# Editing a minibinder against a MarR family regulator

The target is a DNA-binding MarR family transcriptional regulator from Gordonia.

Target sequence: MPSTDIDESVRATSDVLFRFLDTLACQQSARTADSLAATDLTLSQLRMLFVLHRENESVPVNTLADAVGLSLAAAGRGVDRLVGLEFVDRREDPDDRRVKRLSLTDEGRALLDQQFTQHSDDLTGVVAELPEDLRDTFRCTLSDVLSHLSPEKVTS

Starting binder sequence: SLSLAAQVAIAVKGLLYFGPRMSPQEYYDTAKTAYELAKKVREEQPELADTQDKMIKLLKKELDVLQ

Here is the predicted structure of the unmutated complex.
Amino acid sequence: MPSTDIDESVRATSDVLFRFLDTLACQQSARTADSLAATDLTLSQLRMLFVLHRENESVPVNTLADAVGLSLAAAGRGVDRLVGLEFVDRREDPDDRRVKRLSLTDEGRALLDQQFTQHSDDLTGVVAELPEDLRDTFRCTLSDVLSHLSPEKVTS
Amino acid sequence: SLSLAAQVAIAVKGLLYFGPRMSPQEYYDTAKTAYELAKKVREEQPELADTQDKMIKLLKKELDVLQ
Repeated sequence: MPSTDIDESVRATSDVLFRFLDTLACQQSARTADSLAATDLTLSQLRMLFVLHRENESVPVNTLADAVGLSLAAAGRGVDRLVGLEFVDRREDPDDRRVKRLSLTDEGRALLDQQFTQHSDDLTGVVAELPEDLRDTFRCTLSDVLSHLSPEKVTS
Repeated sequence: SLSLAAQVAIAVKGLLYFGPRMSPQEYYDTAKTAYELAKKVREEQPELADTQDKMIKLLKKELDVLQ
């Protein structure tokens, strides 16, 4: 039988932390919705671009379909859309003209940079909006908490 | 626990960034659940309607692709 003894400070701190996380998720929801609406792409089509970006080389259509979990027919329609939008380049395989290979265009790469970059979509925007003094205090407090929760690993 | 609106946001991010690690059934179930939650949030929290309408449209298009 579990005990639920929680002092007032622990509960109050947990409540504030929970509201903070909820606020961040909701703010990110609005940014995600706006970004995806502007592209008019499906999630699967955007995932195709991420797969092509990761590969660095051209990819056959069937390989792309497998990577995103679509039938070849559905992937083909998605690819047709992405080619028409100039996000994907489609060329014949030099060794087998029946095979079409896919790669990102510069426009496709630019779209992904807008959707997923080291700086753009995570917490950077929220943190940048904080007054400098509050941001510094927050960083120091979070660093202290992380040090307390995550003891250093012993290596070699 | 997280609000329903936060759950929708997390699910959509999950579909986008971690979808390839899901089975097709898990992906579909996540998208469908997020779609139903977004409609519920839109109904219950009118102040969130603009964002939820965009999420609803996005998730509906995705569910149609998965058919």

All structures and binding outcomes here are computed predictions, not laboratory measurements.

## Round 1: Lys13Ser

As far as binding the target goes, Lys13Ser is predicted to be neutral. In the binder's first helix, Lys13 rests against target Gln28, whereas the shorter serine only grazes target Ser29. Binder Tyr17 gains a hydrogen bond to target His119, which may offset the lost packing. The starting design is kept.

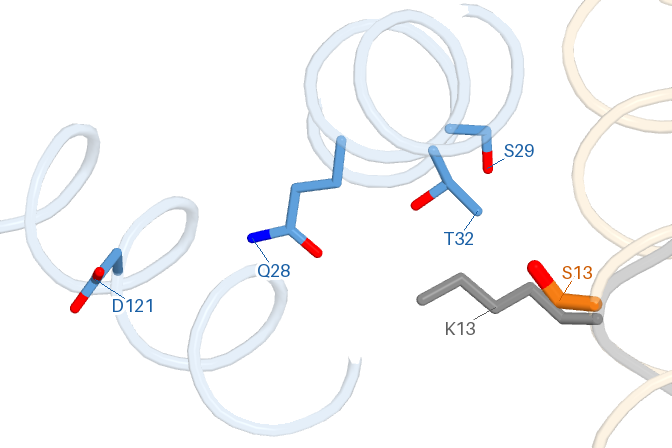
Lys13Ser, with the old side chain in gray, the new one in orange, and target Gln28, Ser29, Thr32 and Asp121 in blue. Throughout, dashed lines are the polar contacts of just the one model drawn; the description keeps to bonds found in a majority of the models.

## Round 2: Glu62Trp

For the binder carrying Glu62Trp, modelled association is strongly disfavored relative to the starting design. Glu62, in the binder's third helix, lies against target Leu43 and Ser44, hydrogen bonding to their backbone and to the serine side chain. The tryptophan variant cannot be placed reliably, but a bulky ring is unlikely to reproduce a carboxylate's bonds. Glutamate stays.

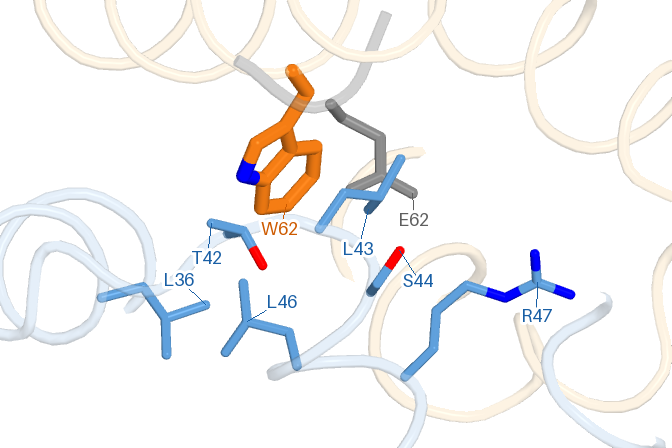
Glu62Trp beside target Thr42, Leu43, Ser44 and Arg47.

## Round 3: Pro20Asp

The binder with Pro20Asp is expected to bind far more avidly than the starting design. In the first helix, proline brushes target Arg47 and Ala67, while aspartate sits at the edge of target Arg47 and Arg54. Direct contact remains slight, so the gain plausibly comes from placing a negative charge near these arginines. Pro20Asp is carried forward.

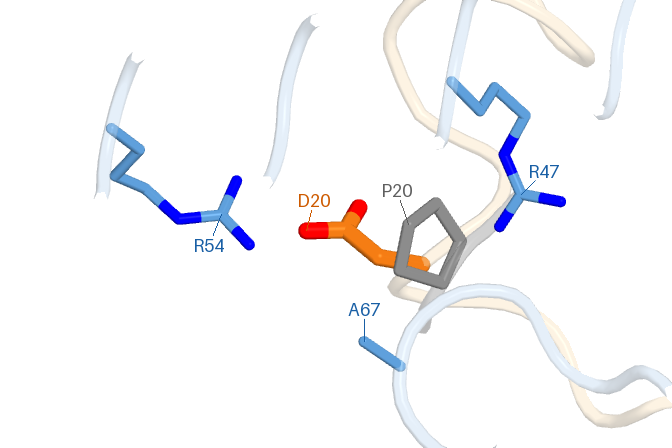
Pro20Asp with target Arg47, Arg54 and Ala67.

## Round 4: Val12Tyr

With Val12Tyr on the binder, predicted affinity decreases relative to the best design so far. The first-helix valine scarcely reaches target Leu36 and Leu43; tyrosine presses against both and against target Thr32. However, binder Lys13 loses target Thr32 and Asp122, and binder Ile10 loses target Ala25. The larger ring seems to gain its contacts at its neighbors' expense, and the edit is dropped.

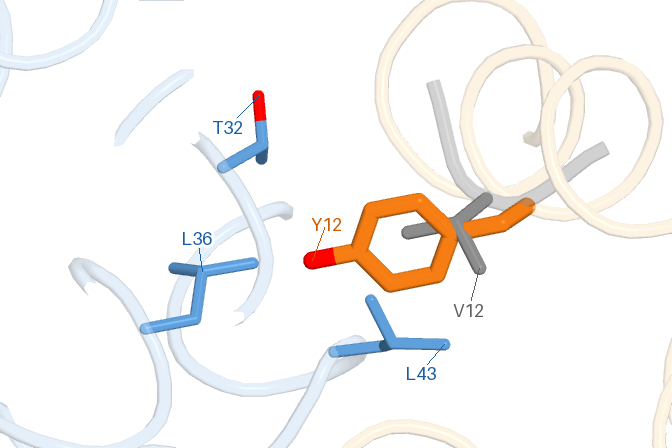
Val12Tyr among target Thr32, Leu36 and Leu43.

## Round 5: Tyr27Phe

For predicted binding, Tyr27Phe is highly detrimental. Either ring, projecting from the binder's second helix, lies against target Arg47, so the contacts do not explain the loss. The missing hydroxyl may matter in the polar surroundings of the arginine, although no hydrogen bond from it is seen. Tyrosine is retained.

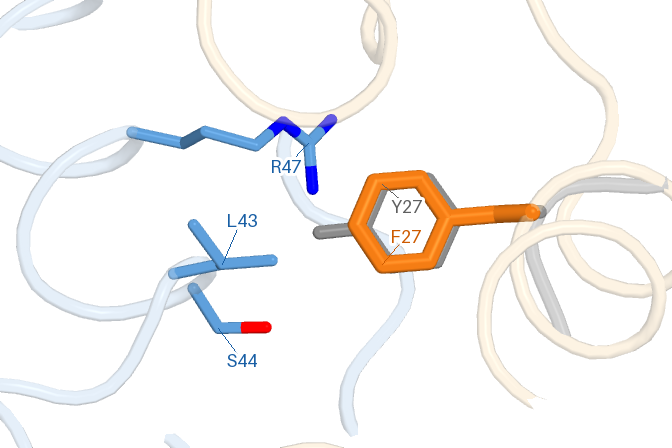
Tyr27Phe near target Leu43, Ser44 and Arg47.

## Round 6: Ile10Leu

With Ile10Leu, computed association is on par with the best design so far. Isoleucine in the binder's first helix touches target Ala25, while leucine, which branches differently, makes no lasting contact. That small hydrophobic contact appears to contribute little. The edit is not adopted.

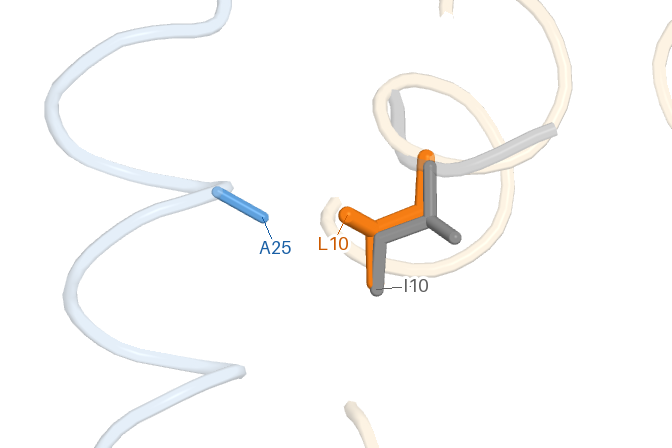
Ile10Leu opposite target Ala25.

## Round 7: Ser3Asn

The Ser3Asn binder is predicted to bind about as avidly as the best design so far. In the binder's opening loop, Ser3 hydrogen bonds to target Asp22 through both backbone and side chain; asparagine simply leans on it. Binder Leu2 loses some packing, while binder Ala6 shifts from target Asp22 to Ala25. This end of the binder seems able to rearrange cheaply. Serine stays.

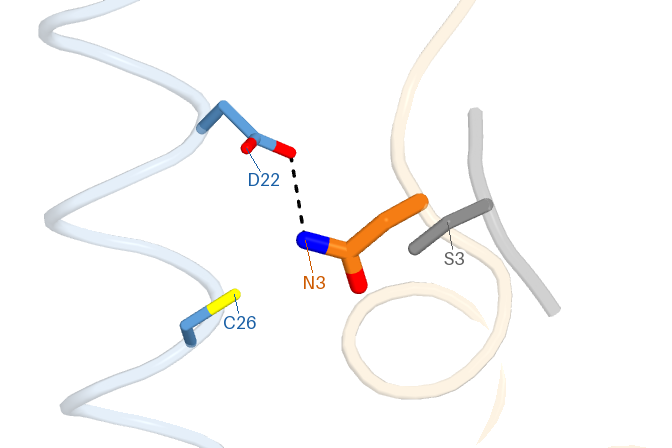
Ser3Asn alongside target Asp22 and Cys26.

## Round 8: Val65Asn

Val65Asn lowers predicted affinity relative to the best design so far. Near the end of the binder's third helix, valine nestles against target Thr42 and Leu70. Asparagine only skims target Ser44, Leu70 and Ala74, suggesting that a polar amide is a poor substitute for valine's methyl groups on this patch. Valine is kept.

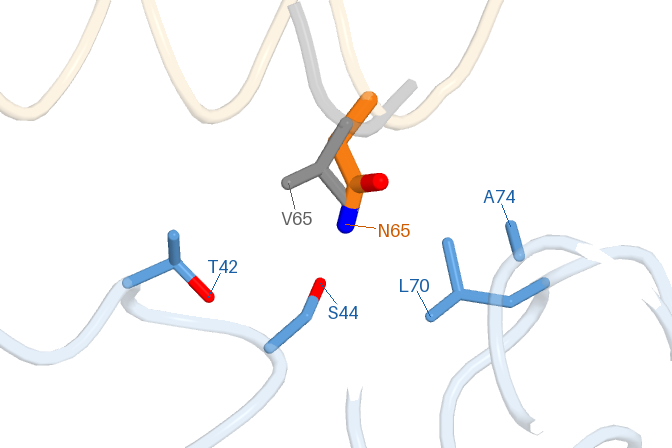
Val65Asn with target Thr42, Ser44, Leu70 and Ala74.

## Round 9: Glu62Arg

In terms of modelled binding, Glu62Arg is severely detrimental. No dependable bound arrangement emerges, so the new contacts are unknown. Glutamate can accept hydrogen bonds from the backbone of target Leu43 and Ser44, a role that arginine, a positively charged donor, presumably cannot fill. The edit is discarded.

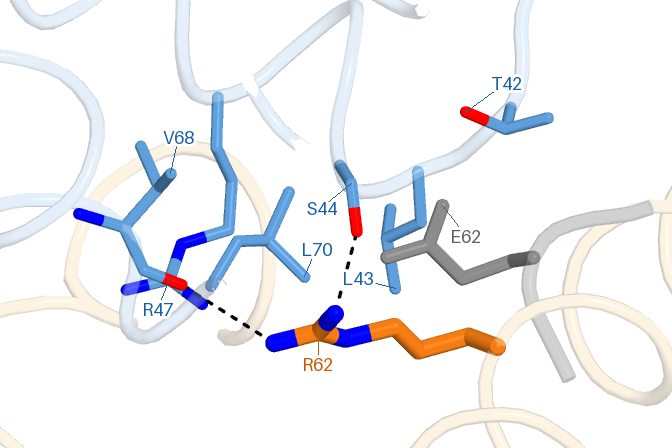
Glu62Arg near target Leu43, Ser44, Arg47 and Leu70.

## Round 10: Leu16Arg

For the binder carrying Leu16Arg, predicted association is disfavored relative to the best design so far. The first-helix leucine fits against target Leu43, Leu46 and Phe50. Arginine touches target Leu36 and Leu46 and hydrogen bonds to target Ser35 and Gln115. Those bonds probably fail to repay the cost of putting a charge in a hydrophobic site. Leucine remains.

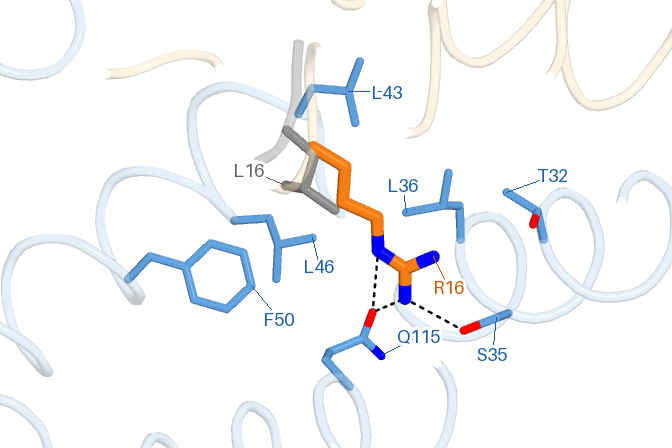
Leu16Arg among target Ser35, Leu36, Leu43, Leu46, Phe50 and Gln115.

## Round 11: Lys13Tyr

With Lys13Tyr, the binder is expected to hold the target about as tightly as the best design so far. Lysine now contacts target Thr32 and forms a salt bridge with target Asp122, while tyrosine finds no stable partner. The bridge may be worth little because water competes for both charges. Lysine is left in place.

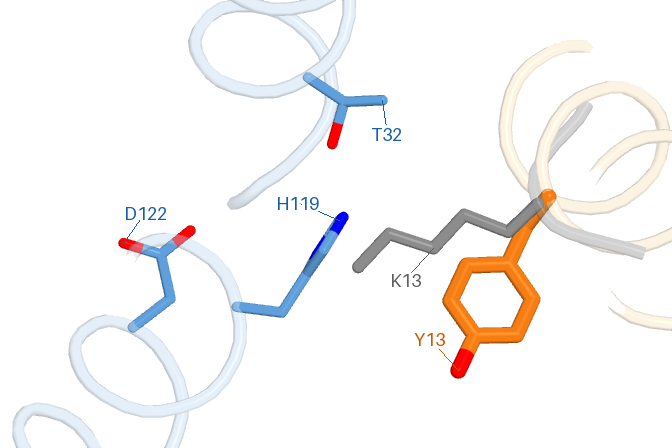
Lys13Tyr beside target Thr32, His119 and Asp122.

## Round 12: Asp20Trp

With Asp20Trp on the binder, computed affinity falls below that of the best design so far. Aspartate lies just within reach of target Arg47 and Arg54, whereas tryptophan merely brushes Arg47. New contacts from binder Leu16 and Tyr17 to target Phe116 do not compensate. Both proline and tryptophan trail aspartate, which supports a role for the negative charge. Aspartate stays.

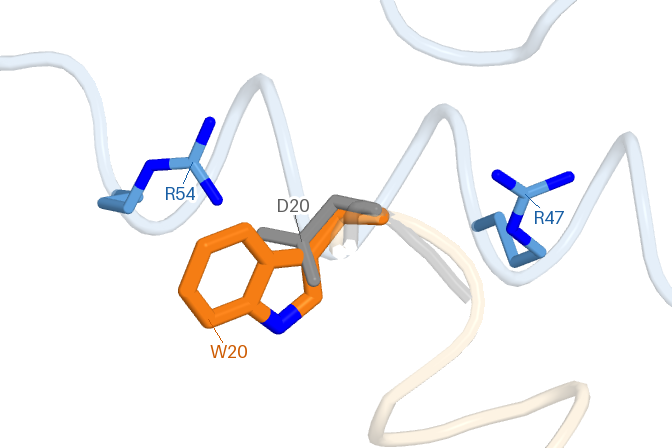
Asp20Trp facing target Arg47 and Arg54.

## Round 13: Met55Ser

As far as predicted binding goes, Met55Ser is neutral. Methionine in the binder's third helix rests on target Ala33, which serine hardly reaches. Losing so much side chain without consequence suggests that this contact bears little load. The edit is not carried forward.

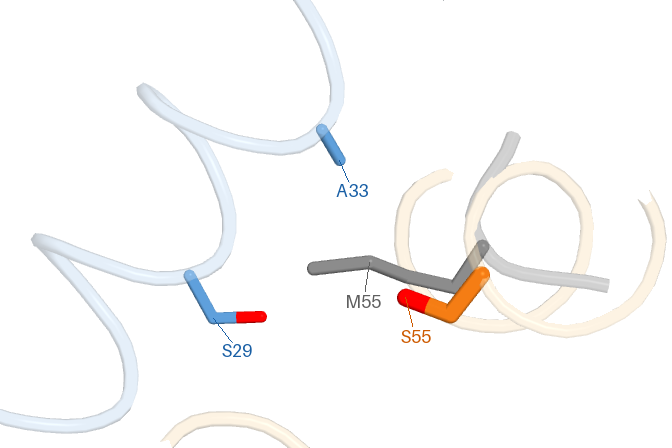
Met55Ser opposite target Ser29 and Ala33.

## Round 14: Leu2Met

For the Leu2Met binder, modelled association is level with the best design so far. Leucine in the opening loop covers target Phe18, Leu21 and Asp22, and methionine keeps the contacts with Phe18 and Asp22. One hydrophobic side chain apparently serves as well as the other. Leucine is retained.

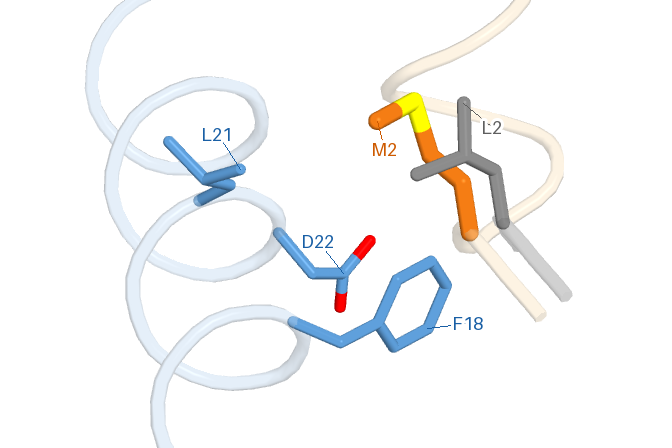
Leu2Met with target Phe18, Leu21 and Asp22.

## Round 15: Ala5Glu

The binder with Ala5Glu is predicted to bind more avidly than the best design so far. Early in the first helix, alanine has no consistent target contact, while the longer glutamate reaches target Cys26. Binder Tyr17 also gains packing against target Phe116. Glutamate forms no salt bridge with the target, so the benefit may come from added packing. Ala5Glu is carried forward alongside Pro20Asp.

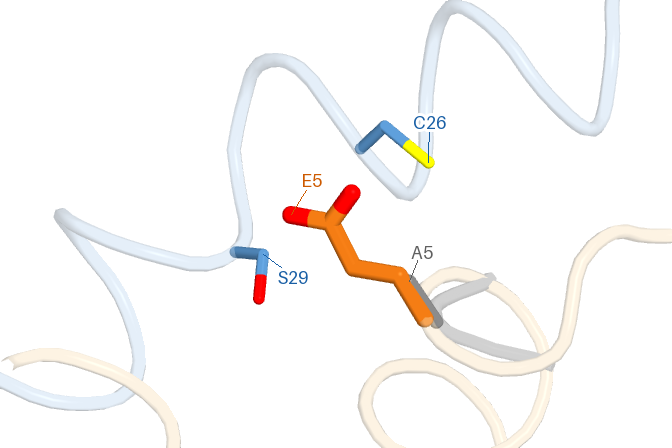
Ala5Glu near target Cys26 and Ser29.

## Round 16: Ile10Trp

With Ile10Trp, predicted affinity roughly matches the best design so far. Tryptophan preserves the contact with target Ala25 and adds a hydrogen bond to the backbone of target Leu21. There seems to be room for a large ring, but the extra bond brings no evident return. Isoleucine stays.

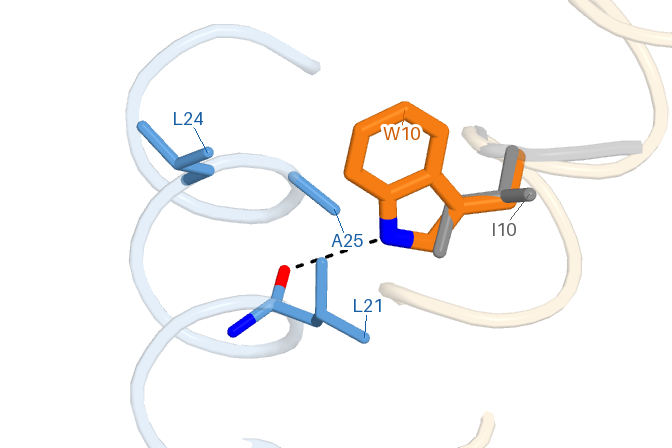
Ile10Trp alongside target Leu21, Leu24 and Ala25.

## Round 17: Ile10Leu

In the binder that now includes Glu5, Ile10Leu is again neutral for computed binding. This time leucine keeps isoleucine's contact with target Ala25. The outcome is alike with or without that contact, which points to a permissive position. The best design so far is unchanged.

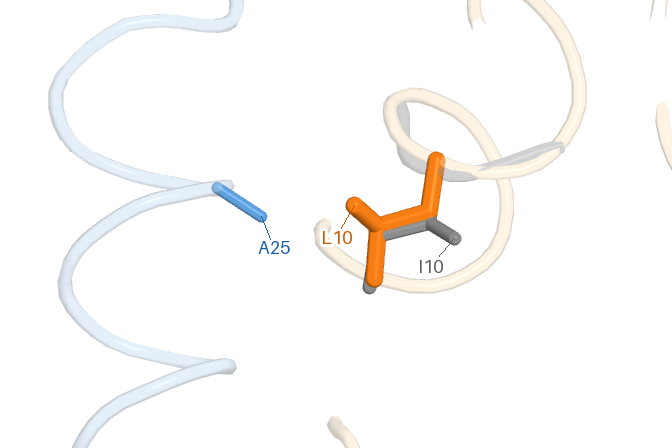
Ile10Leu beside target Ala25.

## Round 18: Glu62Arg

For the current binder carrying Glu62Arg, predicted association is strongly disfavored relative to the best design so far. Arginine still lies against target Leu43 and Ser44 and bonds to the serine side chain, but glutamate's hydrogen bonds to their backbone are gone. It also brings a positive charge close to target Arg47. Lost bonds and repulsion probably both contribute, and the edit is rejected.

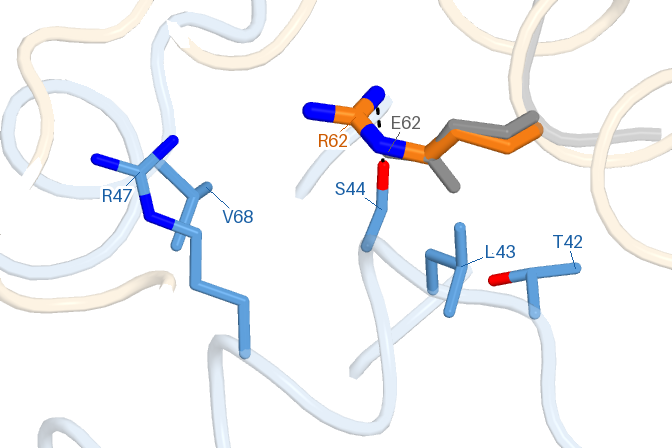
Glu62Arg with target Thr42, Leu43, Ser44, Arg47 and Val68.

## Round 19: Glu62Ser

The binder with Glu62Ser is expected to bind far less avidly than the best design so far. Serine scarcely reaches target Leu43 and Ser44 and makes none of glutamate's hydrogen bonds; binder Lys61 also loses its salt bridge to target Asp40. Since serine adds neither bulk nor positive charge, the missing carboxylate is the likeliest problem shared by all the replacements here. Glutamate is kept.

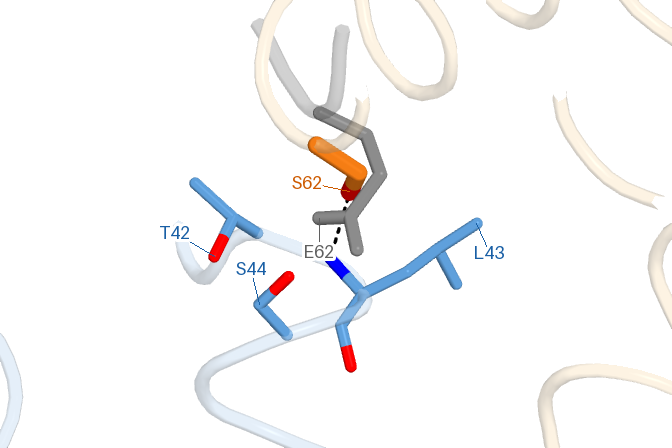
Glu62Ser near target Thr42, Leu43 and Ser44.

## What this target wants from a binder

The best design overall carries Ala5Glu and Pro20Asp and is predicted to bind far better than the start.

Final binder sequence: SLSLEAQVAIAVKGLLYFGDRMSPQEYYDTAKTAYELAKKVREEQPELADTQDKMIKLLKKELDVLQ

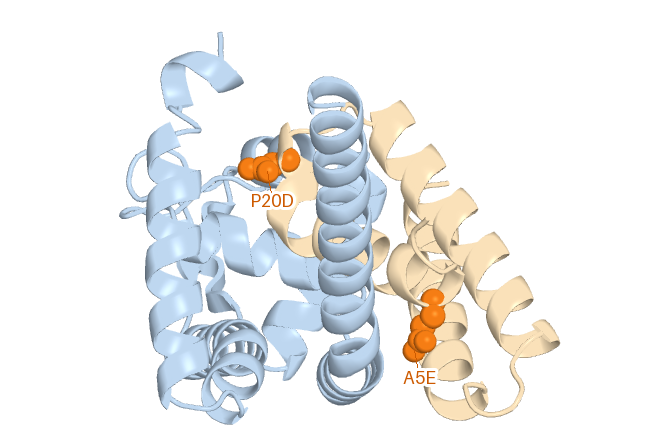
The final complex, with the target in pale blue, the binder in pale orange, and the side chains from Ala5Glu and Pro20Asp as orange spheres.

The predictions favor a binder anchored around target Leu43, Ser44 and Arg47. Binder position 62 calls for glutamate, whose carboxylate reaches the backbone at the start of a target helix; tryptophan, arginine and serine all fare far worse. Binder position 27 calls for tyrosine, hydroxyl included, against target Arg47. Hydrophobic side chains are preferred nearby, with binder Leu16 against target Leu43, Leu46 and Phe50, and binder Val65 against target Leu70.

The predictions also favor aspartate at binder position 20, which forms a salt bridge with target Arg54 in the final model, and glutamate at binder position 5, long enough to meet target Cys26. Binder positions 2, 3, 10, 13 and 55 tolerate the replacements tried without improving.

The changes to avoid, by these predictions, are removing the binder's acid at 20 or 62, dropping the hydroxyl at 27, putting a positive charge at 16 or a polar amide at 65, and crowding position 12 with a large ring. An added contact is best judged together with the contacts it displaces.